User: Which surface does this antibody Fv cover on its target, a YlmC/YmxH family sporulation protein from Bacillota?

Target: MLLSELAEKEIVNLHDGAKLGTMGESDIRINDQGGIEAIIVSPRANHVWFLAKNSNRENENIVIPWQAVKKIGNEVIIVDIDIPSL

Starting Fv: VH: EVQLVQSGAEVKKPGESLKISCKGSGYTFKSYFIGWVRQMPGKGLEWMGDILVYMSKTTYSEKFKVQVTISADKSISTAYLQWSSLKASDTAMYYCARVPSSFSSDDDIDSFYWGQGTLVTVSS VL: DIVMTQTPLSLSVTPGQPASISCRSSQSLLDSDGDNYLFWYLQKPGQSPQLLIYKASNRASGVPDRFSGSGSGTDFTLKISRVEAEDVGVYYCSQGYELPITFGQGTKVEIK

Here is the predicted structure of the unmutated complex.
Amino acid sequence: MLLSELAEKEIVNLHDGAKLGTMGESDIRINDQGGIEAIIVSPRANHVWFLAKNSNRENENIVIPWQAVKKIGNEVIIVDIDIPSL
Amino acid sequence: EVQLVQSGAEVKKPGESLKISCKGSGYTFKSYFIGWVRQMPGKGLEWMGDILVYMSKTTYSEKFKVQVTISADKSISTAYLQWSSLKASDTAMYYCARVPSSFSSDDDIDSFYWGQGTLVTVSS
Amino acid sequence: DIVMTQTPLSLSVTPGQPASISCRSSQSLLDSDGDNYLFWYLQKPGQSPQLLIYKASNRASGVPDRFSGSGSGTDFTLKISRVEAEDVGVYYCSQGYELPITFGQGTKVEIK
């Protein structure tokens, strides 16, 4: 699977049905061995006029451990995370 | 129809506590930030802070960080602004506002909703 | 903190005439994504603020096309091509570039 194909897929949380944006709007944390550790979702990515585009609010990011990815479909990536426990 | 309905006007004395509310309806409440803005009588607008409801994460203006608490209850689609001990200088109009996040639809990028305001008067 | 400075602070306009409001920021609001994180609001008498312009030049939904925003970096302008009675109130610019979110002092627009 190409990174460009992954970027178009929408992230959906199975736990509560929430849409969390697309992979292309997210970041990926990779370890020193090249393994994927997590998907990093920024709530401010596209709509930041009251929230500050260049804020140091990393504690508002949603960190989705790669182990929480349940399925990579044609249109969506299904994750299962319990917010706010993560 | 998106609405933010704030609790009614308050007349309080210095030293009293207060919690005012902002109830959202007509949209998926947890998917948005709720921001709070102060407007002192005859003055301009001041950002106080906001809450990312989905994560229950708050950010405060340094000016207001120790003076107020911002919170939300997802189960009743309501955000709160509260003081443990009011001062006369807290007399102002307080607005809540719905602020889009990356979880919002594209239709919300240019739509912005404010509550009607809550007038708080603190006098002895 | 980014200081936002509006001029003039008060403006009295004959109905049907143009109006122009300047907003300057103490640092650039132009991001690497090519957008200026500058916003305009109108607070009509006795009402909550309402968004007029987002990202310097984009009209919010439902805002008449007589309102236009322009500028980049540190210098921004809101123009009203023909002022109507319903346009009275206080206009604020605001920056969404970095925390804390800050507003201009406001420009009160009145009809002569």
């Amino acid at each position: 699977m190409l990174l460009s194909e992954l970027a178009e897929k929408e992230i959906v949380n199975l736990h509560d049905g929430a849409k969390l944006g697309t992979m292309g709007e997210s970041d990926i944390r990779i370890n020193d061995q090249g393994g994927i550790e997590a998907i990093i979702v920024s709530p401010r990515a596209n709509h930041v006029w009251f929230l500050a585009k260049n804020s140091n609010r990393e504690n508002e990011n949603i960190v989705i451990p790669w182990q929480a990815v349940k399925k990579i479909g044609n249109e969506v990536i299904i994750v299962d995370i319990d917010i706010p426990s993560l | 129809e998106v609405q933010l309905v704030q609790s009614g006007a308050e007349v309080k004395k210095p030293g009293e506590s207060l919690k005012i509310s902002c109830k959202g309806s007509g949209y998926t409440f947890k998917s948005y930030f709720i921001g709070w803005v102060r407007q002192m009588p005859g003055k301009g607008l001041e950002w106080m802070g906001d809450i990312l409801v989905y994560m229950s994460k708050t950010t405060y203006s340094e000016k207001f960080k120790v003076q107020v608490t911002i919170s939300a209850d997802k189960s009743i689609s309501t955000a709160y602004l509260q003081w443990s001990s009011l001062k006369a200088s807290d007399t102002a109009m307080y607005y809540c506002a719905r602020v889009p996040s990356s979880f919002s639809s594209d239709d919300d990028i240019d739509s912005f909703y404010w509550g009607q305001g809550t007038l708080v008067t603190v006098s002895s | 903190d980014i200081v936002m400075t509006q001029t003039p602070l008060s403006l009295s306009v004959t109905p049907g005439q143009p109006a122009s409001i300047s907003c300057r920021s103490s640092q650039s609001l132009l991001d690497s994504d090519g957008d200026n994180y500058l916003f305009w609001y109108l607070q009509k008498p006795g009402q909550s603020p309402q968004l007029l312009i987002y990202k310097a030049s984009n009209r919010a939904s439902g805002v008449p096309d007589r309102f236009s925003g322009s500028g980049s970096g540190t210098d921004f302008t809101l123009k009203i091509s023909r002022v109507e009675a319903e346009d009275v109130g206080v206009y604020y610019c605001s920056q969404g570039y970095e925390l804390p979110i800050t507003f201009g002092q406001g420009t009160k627009v009145e009809i002569k």

Reply: Mostly loops. One stretch runs from Pro43 to Arg57, presenting hydrophobic Trp49, Phe50 and Leu51 and positively charged Arg44, Lys53 and Arg57. The site also takes in Asn13, Asp16, Ala18, Leu20, Glu60, Ile62 and Ile83. Every structure and binding outcome here is computed, and none is measured. H: and L: mark the binder's heavy and light chains, target residues have no prefix, and each chain is numbered sequentially.

User: H:Ser104, in CDR-H3, makes no lasting contact with the target. What does H:Ser104 to Asp do to binding?

Reply: It weakens predicted binding, and the mutant cannot be placed reliably on the target. The contacts do not explain why. The starting design remains the running best.

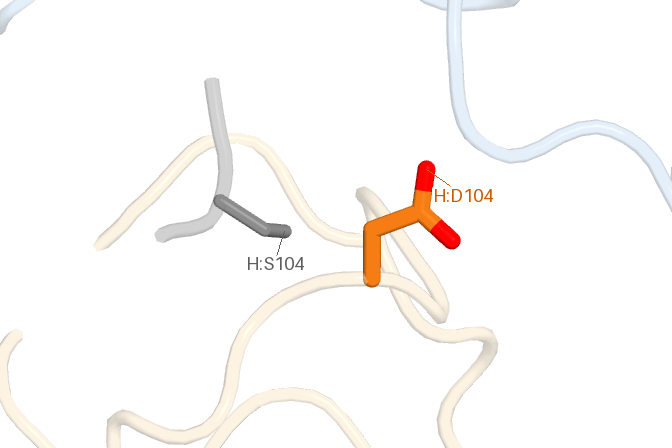
H:Ser104 to Asp is laid onto the earlier pose, old side chain gray and new one orange, with no target residue (blue elsewhere) near enough to draw. Here and below, any dashes link polar atoms that lie close in one sampled model; the description keeps to bonds found in a majority of the models.

User: H:Phe33, in CDR-H1, rests against Pro43, Arg44 and Leu51. Does H:Phe33 to Lys enhance affinity over the running best?

Reply: No, predicted affinity is greatly diminished. No dependable binding arrangement emerges, probably because a flexible, charged side chain is a poor replacement for a ring among these neighbours.

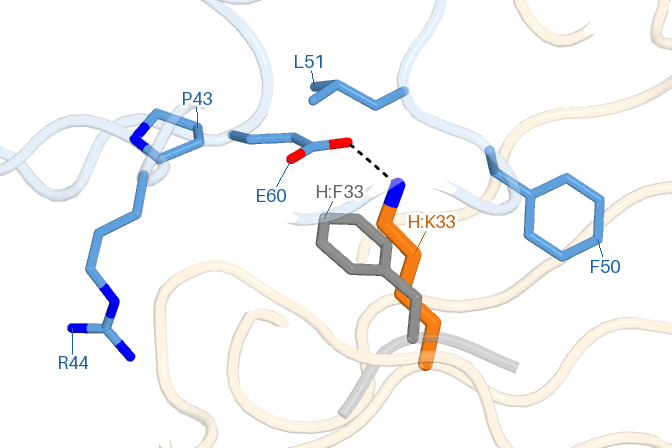
H:Phe33 to Lys is shown with target Pro43, Arg44, Phe50, Leu51 and Glu60.

User: H:Ser31, also in CDR-H1, has no consistent partner. Should H:Ser31 to Met be avoided?

Reply: No, it boosts predicted binding, and this mutant becomes the running best. The methionine reaches Ala18, and that added nonpolar contact is the likely benefit. Elsewhere, H:Phe33 meets Glu60 and H:Ser56 meets Leu86, although H:Asp50 loses its salt bridge to Arg44.

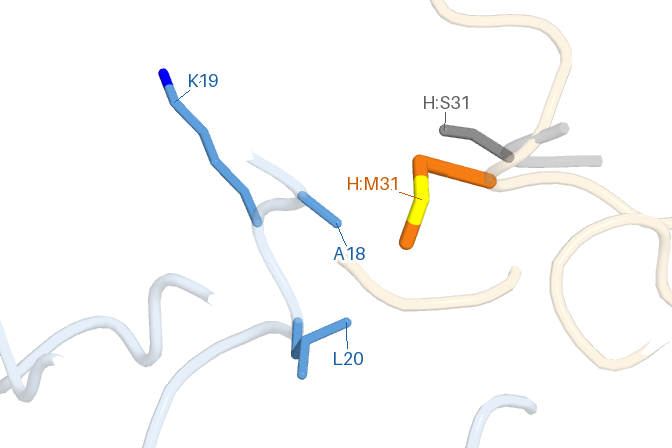
H:Ser31 to Met is shown with target Ala18, Lys19 and Leu20.

User: H:Tyr54, in CDR-H2, hydrogen-bonds to Asn13 and Asp16 and lies against Ala18, Leu20, Ile62 and Ile83. Does H:Tyr54 to Leu reduce affinity?

Reply: Yes, it sharply reduces predicted affinity, leaving the binder's placement uncertain. Leucine has neither the hydroxyl nor the broad ring, and this partly polar pocket plausibly uses both.

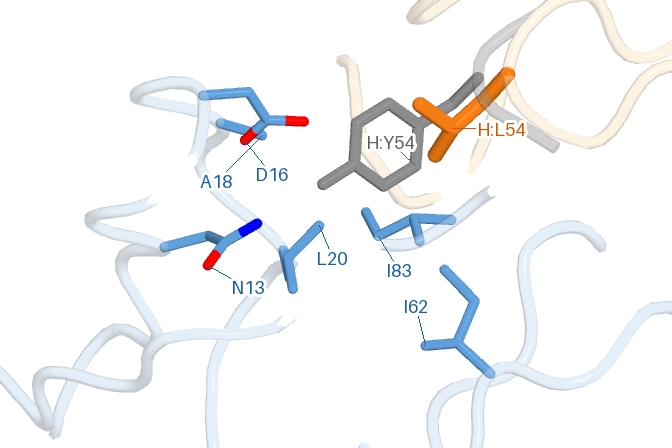
H:Tyr54 to Leu is shown with target Asn13, Asp16, Leu20, Ile62 and Ile83.

User: H:Asp50, in CDR-H2, forms a salt bridge with Arg57 but sits near the like-charged Glu60. H:Ser101, in CDR-H3, grazes Pro43. Judge H:Asp50 to Val together with H:Ser101 to Ile: does binding drop?

Reply: Yes, predicted binding drops steeply, with no trustworthy pose. Losing the salt bridge or crowding the loop around Pro43 could be responsible, and the pair cannot separate the two.

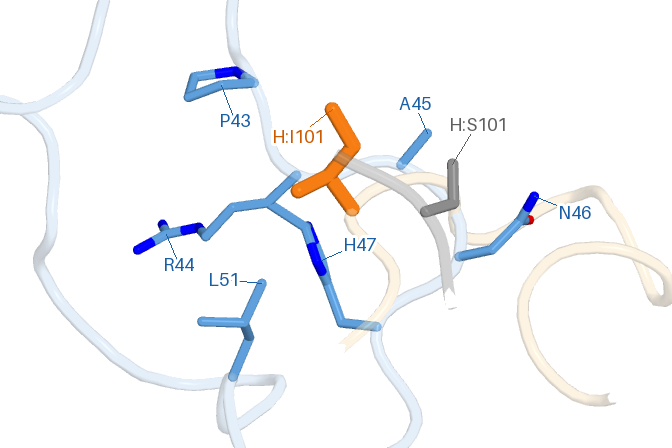
H:Ser101 to Ile is laid onto the earlier pose, with target Pro43 through His47 and Leu51.

User: H:Thr59, in CDR-H2, touches Arg57 and hydrogen-bonds to Glu60. What does H:Thr59 to Leu do when combined with H:Ser101 to Trp, beside Pro43?

Reply: It greatly weakens modelled binding, and again the placement is unreliable. Leucine cannot keep the hydrogen bond, and tryptophan may not fit. Both pairs enlarge H:Ser101, which casts suspicion on bulk there without isolating it.

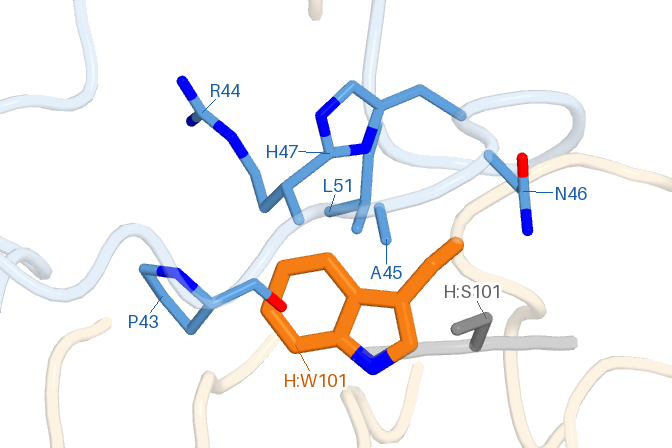
H:Ser101 to Trp is laid onto the earlier pose, with target Pro43 through His47 and Leu51.

User: H:Val99, in CDR-H3, presses against Phe50 and Leu51. Does the H:Val99 to Gly mutant show enhanced affinity?

Reply: Yes, predicted affinity is enhanced, and H:Gly99 joins H:Met31 in the running best. Glycine only brushes Val48, and neighbouring contacts with Arg44 and Trp49 are lost, but H:Phe103 gains a backbone hydrogen bond with Gly21. Extra room or flexibility may let CDR-H3 settle better.

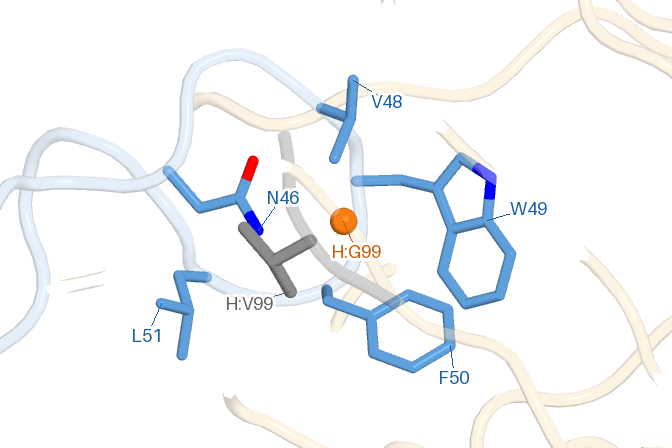
H:Val99 to Gly is shown with target Val48, Trp49, Phe50 and Leu51.

User: L:Phe39, in CDR-L1, now contacts Val48. Should L:Phe39 to Ile be avoided?

Reply: Not necessarily; it is predicted to be neutral, and is not carried forward. Isoleucine touches Val48 and Trp49, so another hydrophobic side chain seems to serve. The salt bridge from L:Asp33 to Lys53 and hydrogen bonds to Asn54 disappear without evident net cost.

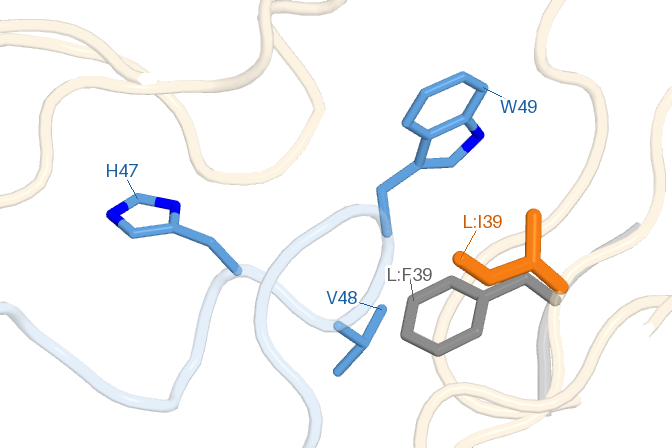
L:Phe39 to Ile is shown with target His47, Val48 and Trp49.

User: H:Lys30, in CDR-H1, hydrogen-bonds to the backbone of Asp16. Does H:Lys30 to Glu reduce affinity?

Reply: Yes, computed affinity falls a long way. Glutamate finds no steady partner, and CDR-H2 loses contacts with Pro43 and Ile83. Its side chain cannot donate lysine's hydrogen bond and is probably repelled by Asp16.

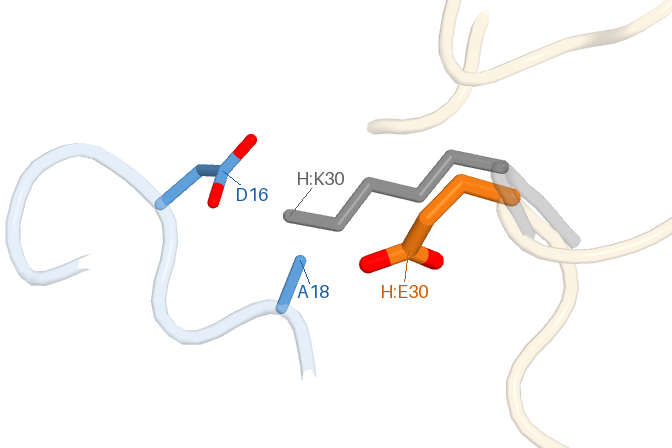
H:Lys30 to Glu is shown with target Asp16 and Ala18.

User: H:Phe33 now touches Leu51 and Glu60, while H:Phe112, in CDR-H3, touches Val48 and Trp49. What do H:Phe33 to Tyr and H:Phe112 to Met do together?

Reply: They strengthen predicted binding, and both enter the running best. Tyrosine keeps the old contacts, adds Phe50 and hydrogen-bonds to Glu60, while methionine stays against Trp49. The new hydrogen bond is a plausible explanation, but neither substitution can be credited alone.

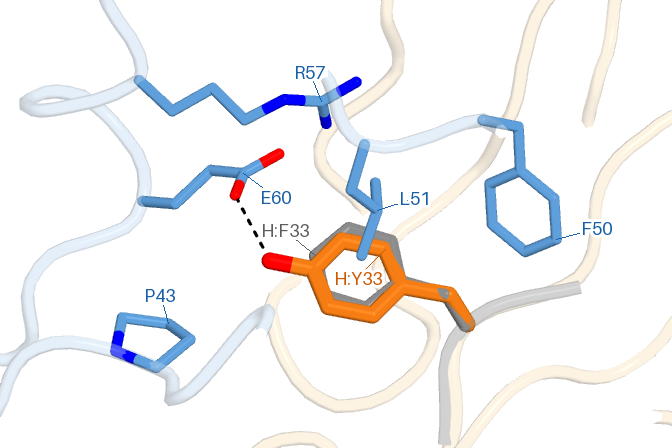
H:Phe33 to Tyr is shown with target Phe50, Leu51 and Glu60.

User: H:Ser105, in CDR-H3, only skims Glu25 and Arg44. Does H:Ser105 to Gln enhance affinity over the running best?

Reply: No, predicted affinity is comparable, so serine stays. Glutamine hydrogen-bonds to Thr22 and Glu25, but those bonds may only repay the cost of displacing water and immobilizing a longer side chain.

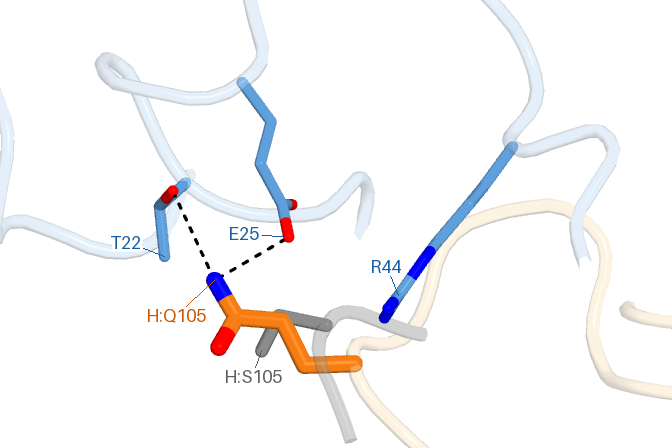
H:Ser105 to Gln is shown with target Thr22, Glu25 and Arg44.

User: H:Tyr54 still fills its pocket and bonds to Asn13 and Asp16. Should H:Tyr54 to Leu be avoided in the current running best?

Reply: Yes, predicted binding drops heavily here too. Leucine retains only the contact with Ile83, and H:Leu52 comes away from Pro43. The substitutions carried forward apparently cannot make up for the missing tyrosine.

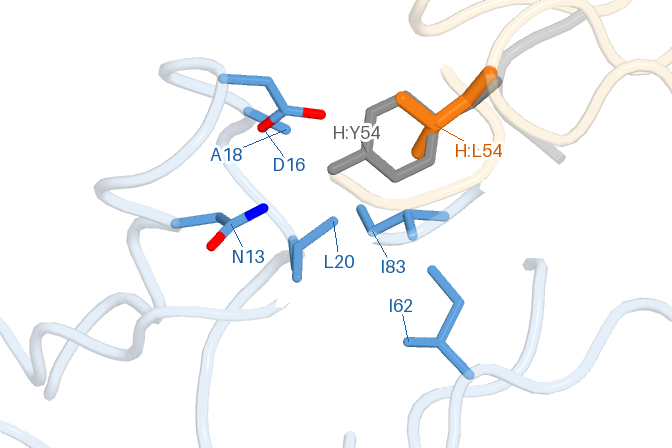
H:Tyr54 to Leu is shown with target Asn13, Asp16, Ala18, Leu20, Ile62 and Ile83.

User: H:Ala97, at the base of CDR-H3, sits against Trp49. Does H:Ala97 to Phe reduce affinity?

Reply: No, it leaves expected affinity about where it is, and alanine is retained. The ring meets Phe50 instead, and other binder residues gain contacts with His47 and Leu51. This looks like an exchange of one workable packing arrangement for another.

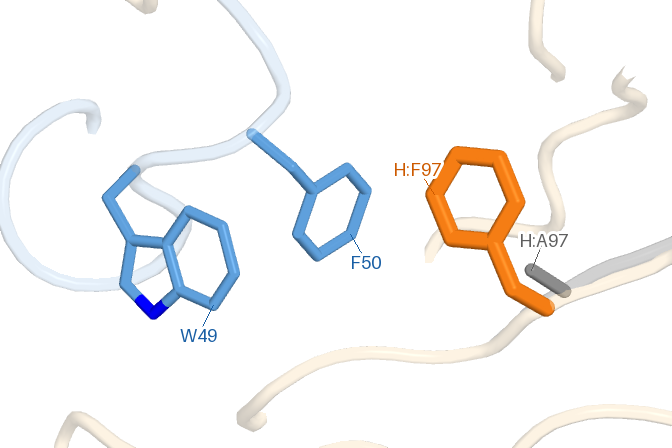
H:Ala97 to Phe is shown with target Trp49 and Phe50.

User: H:Gly99 lightly touches Phe50, and H:Ser102, in the same loop, shares a backbone hydrogen bond with Arg44. Judge H:Gly99 to Ala with H:Ser102 to Gly: does binding drop?

Reply: Yes, modelled binding drops sharply. Alanine contacts Phe50 and glycine bonds to Arg44 and Glu58, but the binder shifts, separating H:Lys30 from Asp16 and H:Met31 from Ala18, and breaking the hydrogen bond between H:Tyr33 and Glu60. Either substitution might cause this by reshaping CDR-H3.

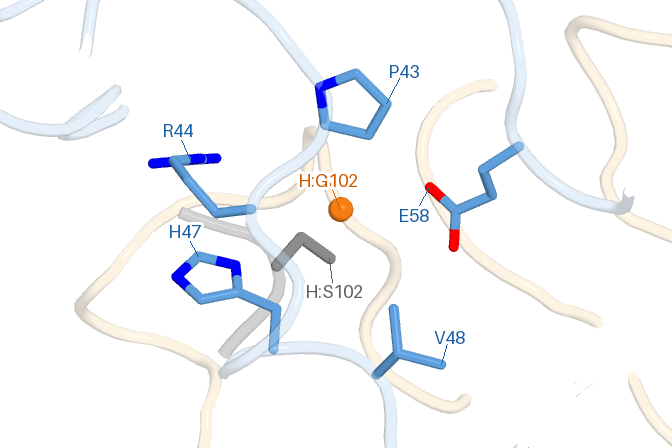
H:Ser102 to Gly is shown with target Pro43, Arg44 and Glu58.

User: H:Ile109, in CDR-H3, just reaches Asn46. What does H:Ile109 to His do to binding?

Reply: Nothing notable; predicted binding holds steady and the running best is unchanged. Histidine makes only glancing contact with His47 and Val48, suggesting that this position contributes little.

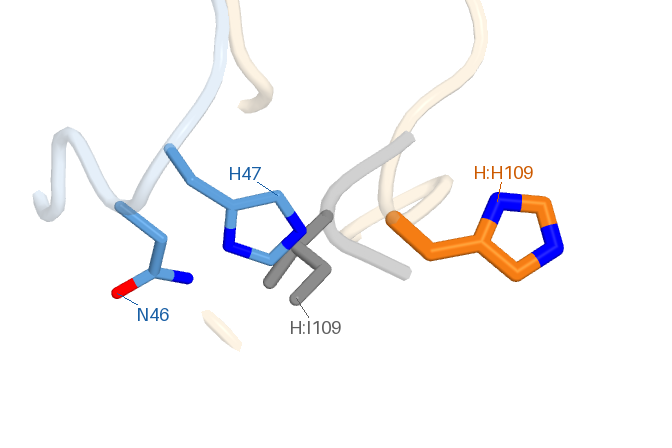
H:Ile109 to His is shown with target Asn46 and His47.

User: Back at H:Tyr54, with its bonds to Asn13 and Asp16 and its hydrophobic neighbours, does H:Tyr54 to Met enhance affinity?

Reply: No, predicted affinity is much diminished. Methionine reaches Ile62 and Ile83 but loses the rest of the pocket, and H:Lys30 lets go of Asp16. As with leucine, hydrophobicity alone appears insufficient.

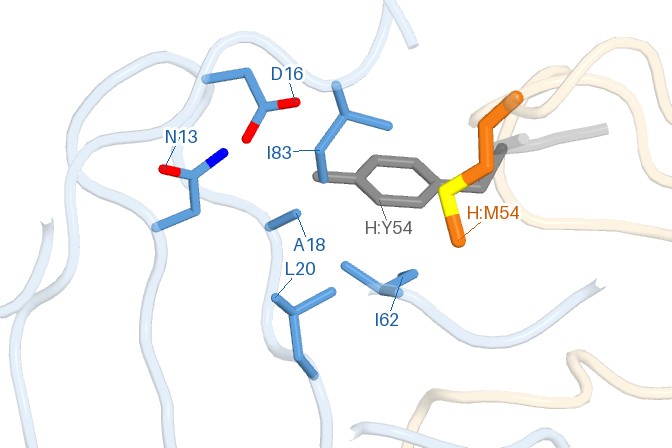
H:Tyr54 to Met is shown with target Asn13, Asp16, Leu20, Ile62 and Ile83.

User: H:Tyr33 lies against Phe50 and Leu51 and bonds to Glu60. Should H:Tyr33 to Val be avoided?

Reply: Yes, predicted binding drops. Valine keeps only Leu51, and H:Thr59 loses its hydrogen bond to Arg57. Taken with the lysine mutant, this suggests that the position needs an aromatic ring.

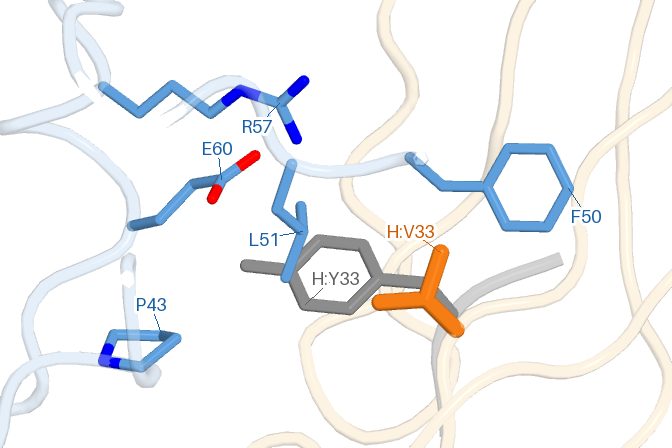
H:Tyr33 to Val is shown with target Phe50, Leu51, Arg57 and Glu60.

User: In CDR-H3, H:Pro100 touches Val48, and H:Phe103 nestles among Leu20, Val41, Pro43 and Ile62. Does H:Pro100 to Trp with H:Phe103 to Asn reduce affinity?

Reply: Yes, it severely reduces predicted affinity, and no convincing pose remains. Asparagine probably suits that hydrophobic patch poorly, while tryptophan may distort the loop. Their shares of the loss are unknown.

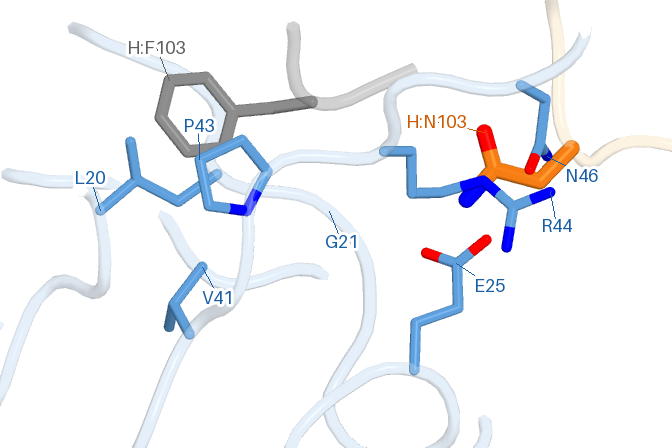
H:Phe103 to Asn is laid onto the earlier pose, with target Leu20, Val41, Pro43 and Arg44.

User: Which design ranks best overall?

Reply: The one combining H:Ser31 to Met, H:Phe33 to Tyr, H:Val99 to Gly and H:Phe112 to Met. It is predicted to bind far better than the start, with moderate confidence in the modelled interface.

Its sequence: VH: EVQLVQSGAEVKKPGESLKISCKGSGYTFKMYYIGWVRQMPGKGLEWMGDILVYMSKTTYSEKFKVQVTISADKSISTAYLQWSSLKASDTAMYYCARGPSSFSSDDDIDSMYWGQGTLVTVSS VL: DIVMTQTPLSLSVTPGQPASISCRSSQSLLDSDGDNYLFWYLQKPGQSPQLLIYKASNRASGVPDRFSGSGSGTDFTLKISRVEAEDVGVYYCSQGYELPITFGQGTKVEIK

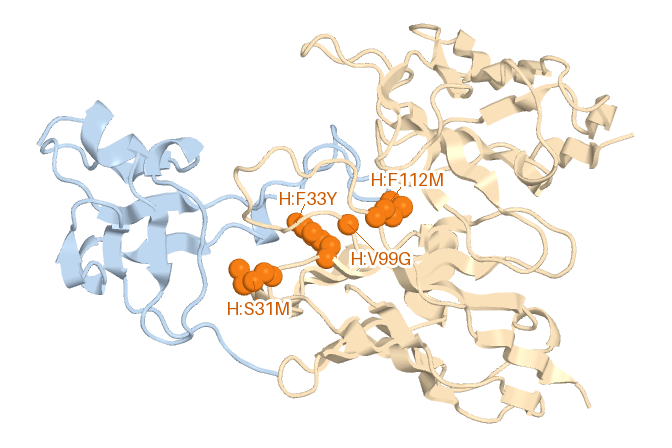
The whole final complex is shown with the target pale blue, the binder pale orange and side chains that differ from the start as orange spheres.

User: What does this target want from a binder?

Reply: The predictions favor aromatic side chains at H:54 and H:33. Tyrosine at H:54 covers Leu20, Ile62 and Ile83 while bonding to Asn13 and Asp16. The ring at H:33 lies against Leu51, and as tyrosine it also bonds to Glu60. Lysine is favored over glutamate at H:30, beside Asp16, methionine over serine at H:31, beside Ala18, and glycine over valine at H:99.

In the modelled complex, H:Phe103 covers the patch around Val41, hydrophobic residues including H:Trp47, H:Met112 and L:Ile101 surround Trp49 and Phe50, H:Asp50 pairs with Arg57, and L:Asp31 and L:Asp33 pair with Lys53. None of these is substituted alone, so their individual weight is less certain.

The substitutions at L:39, H:97, H:105 and H:109 make little predicted difference, even where they add contacts. The predictions argue against negative charge at H:30 or H:104 and against giving up the ring at H:33 or H:54. On the weaker evidence of paired substitutions, they also discourage bulk at H:101 and disturbing the CDR-H3 stretch from H:Gly99 to H:Phe103.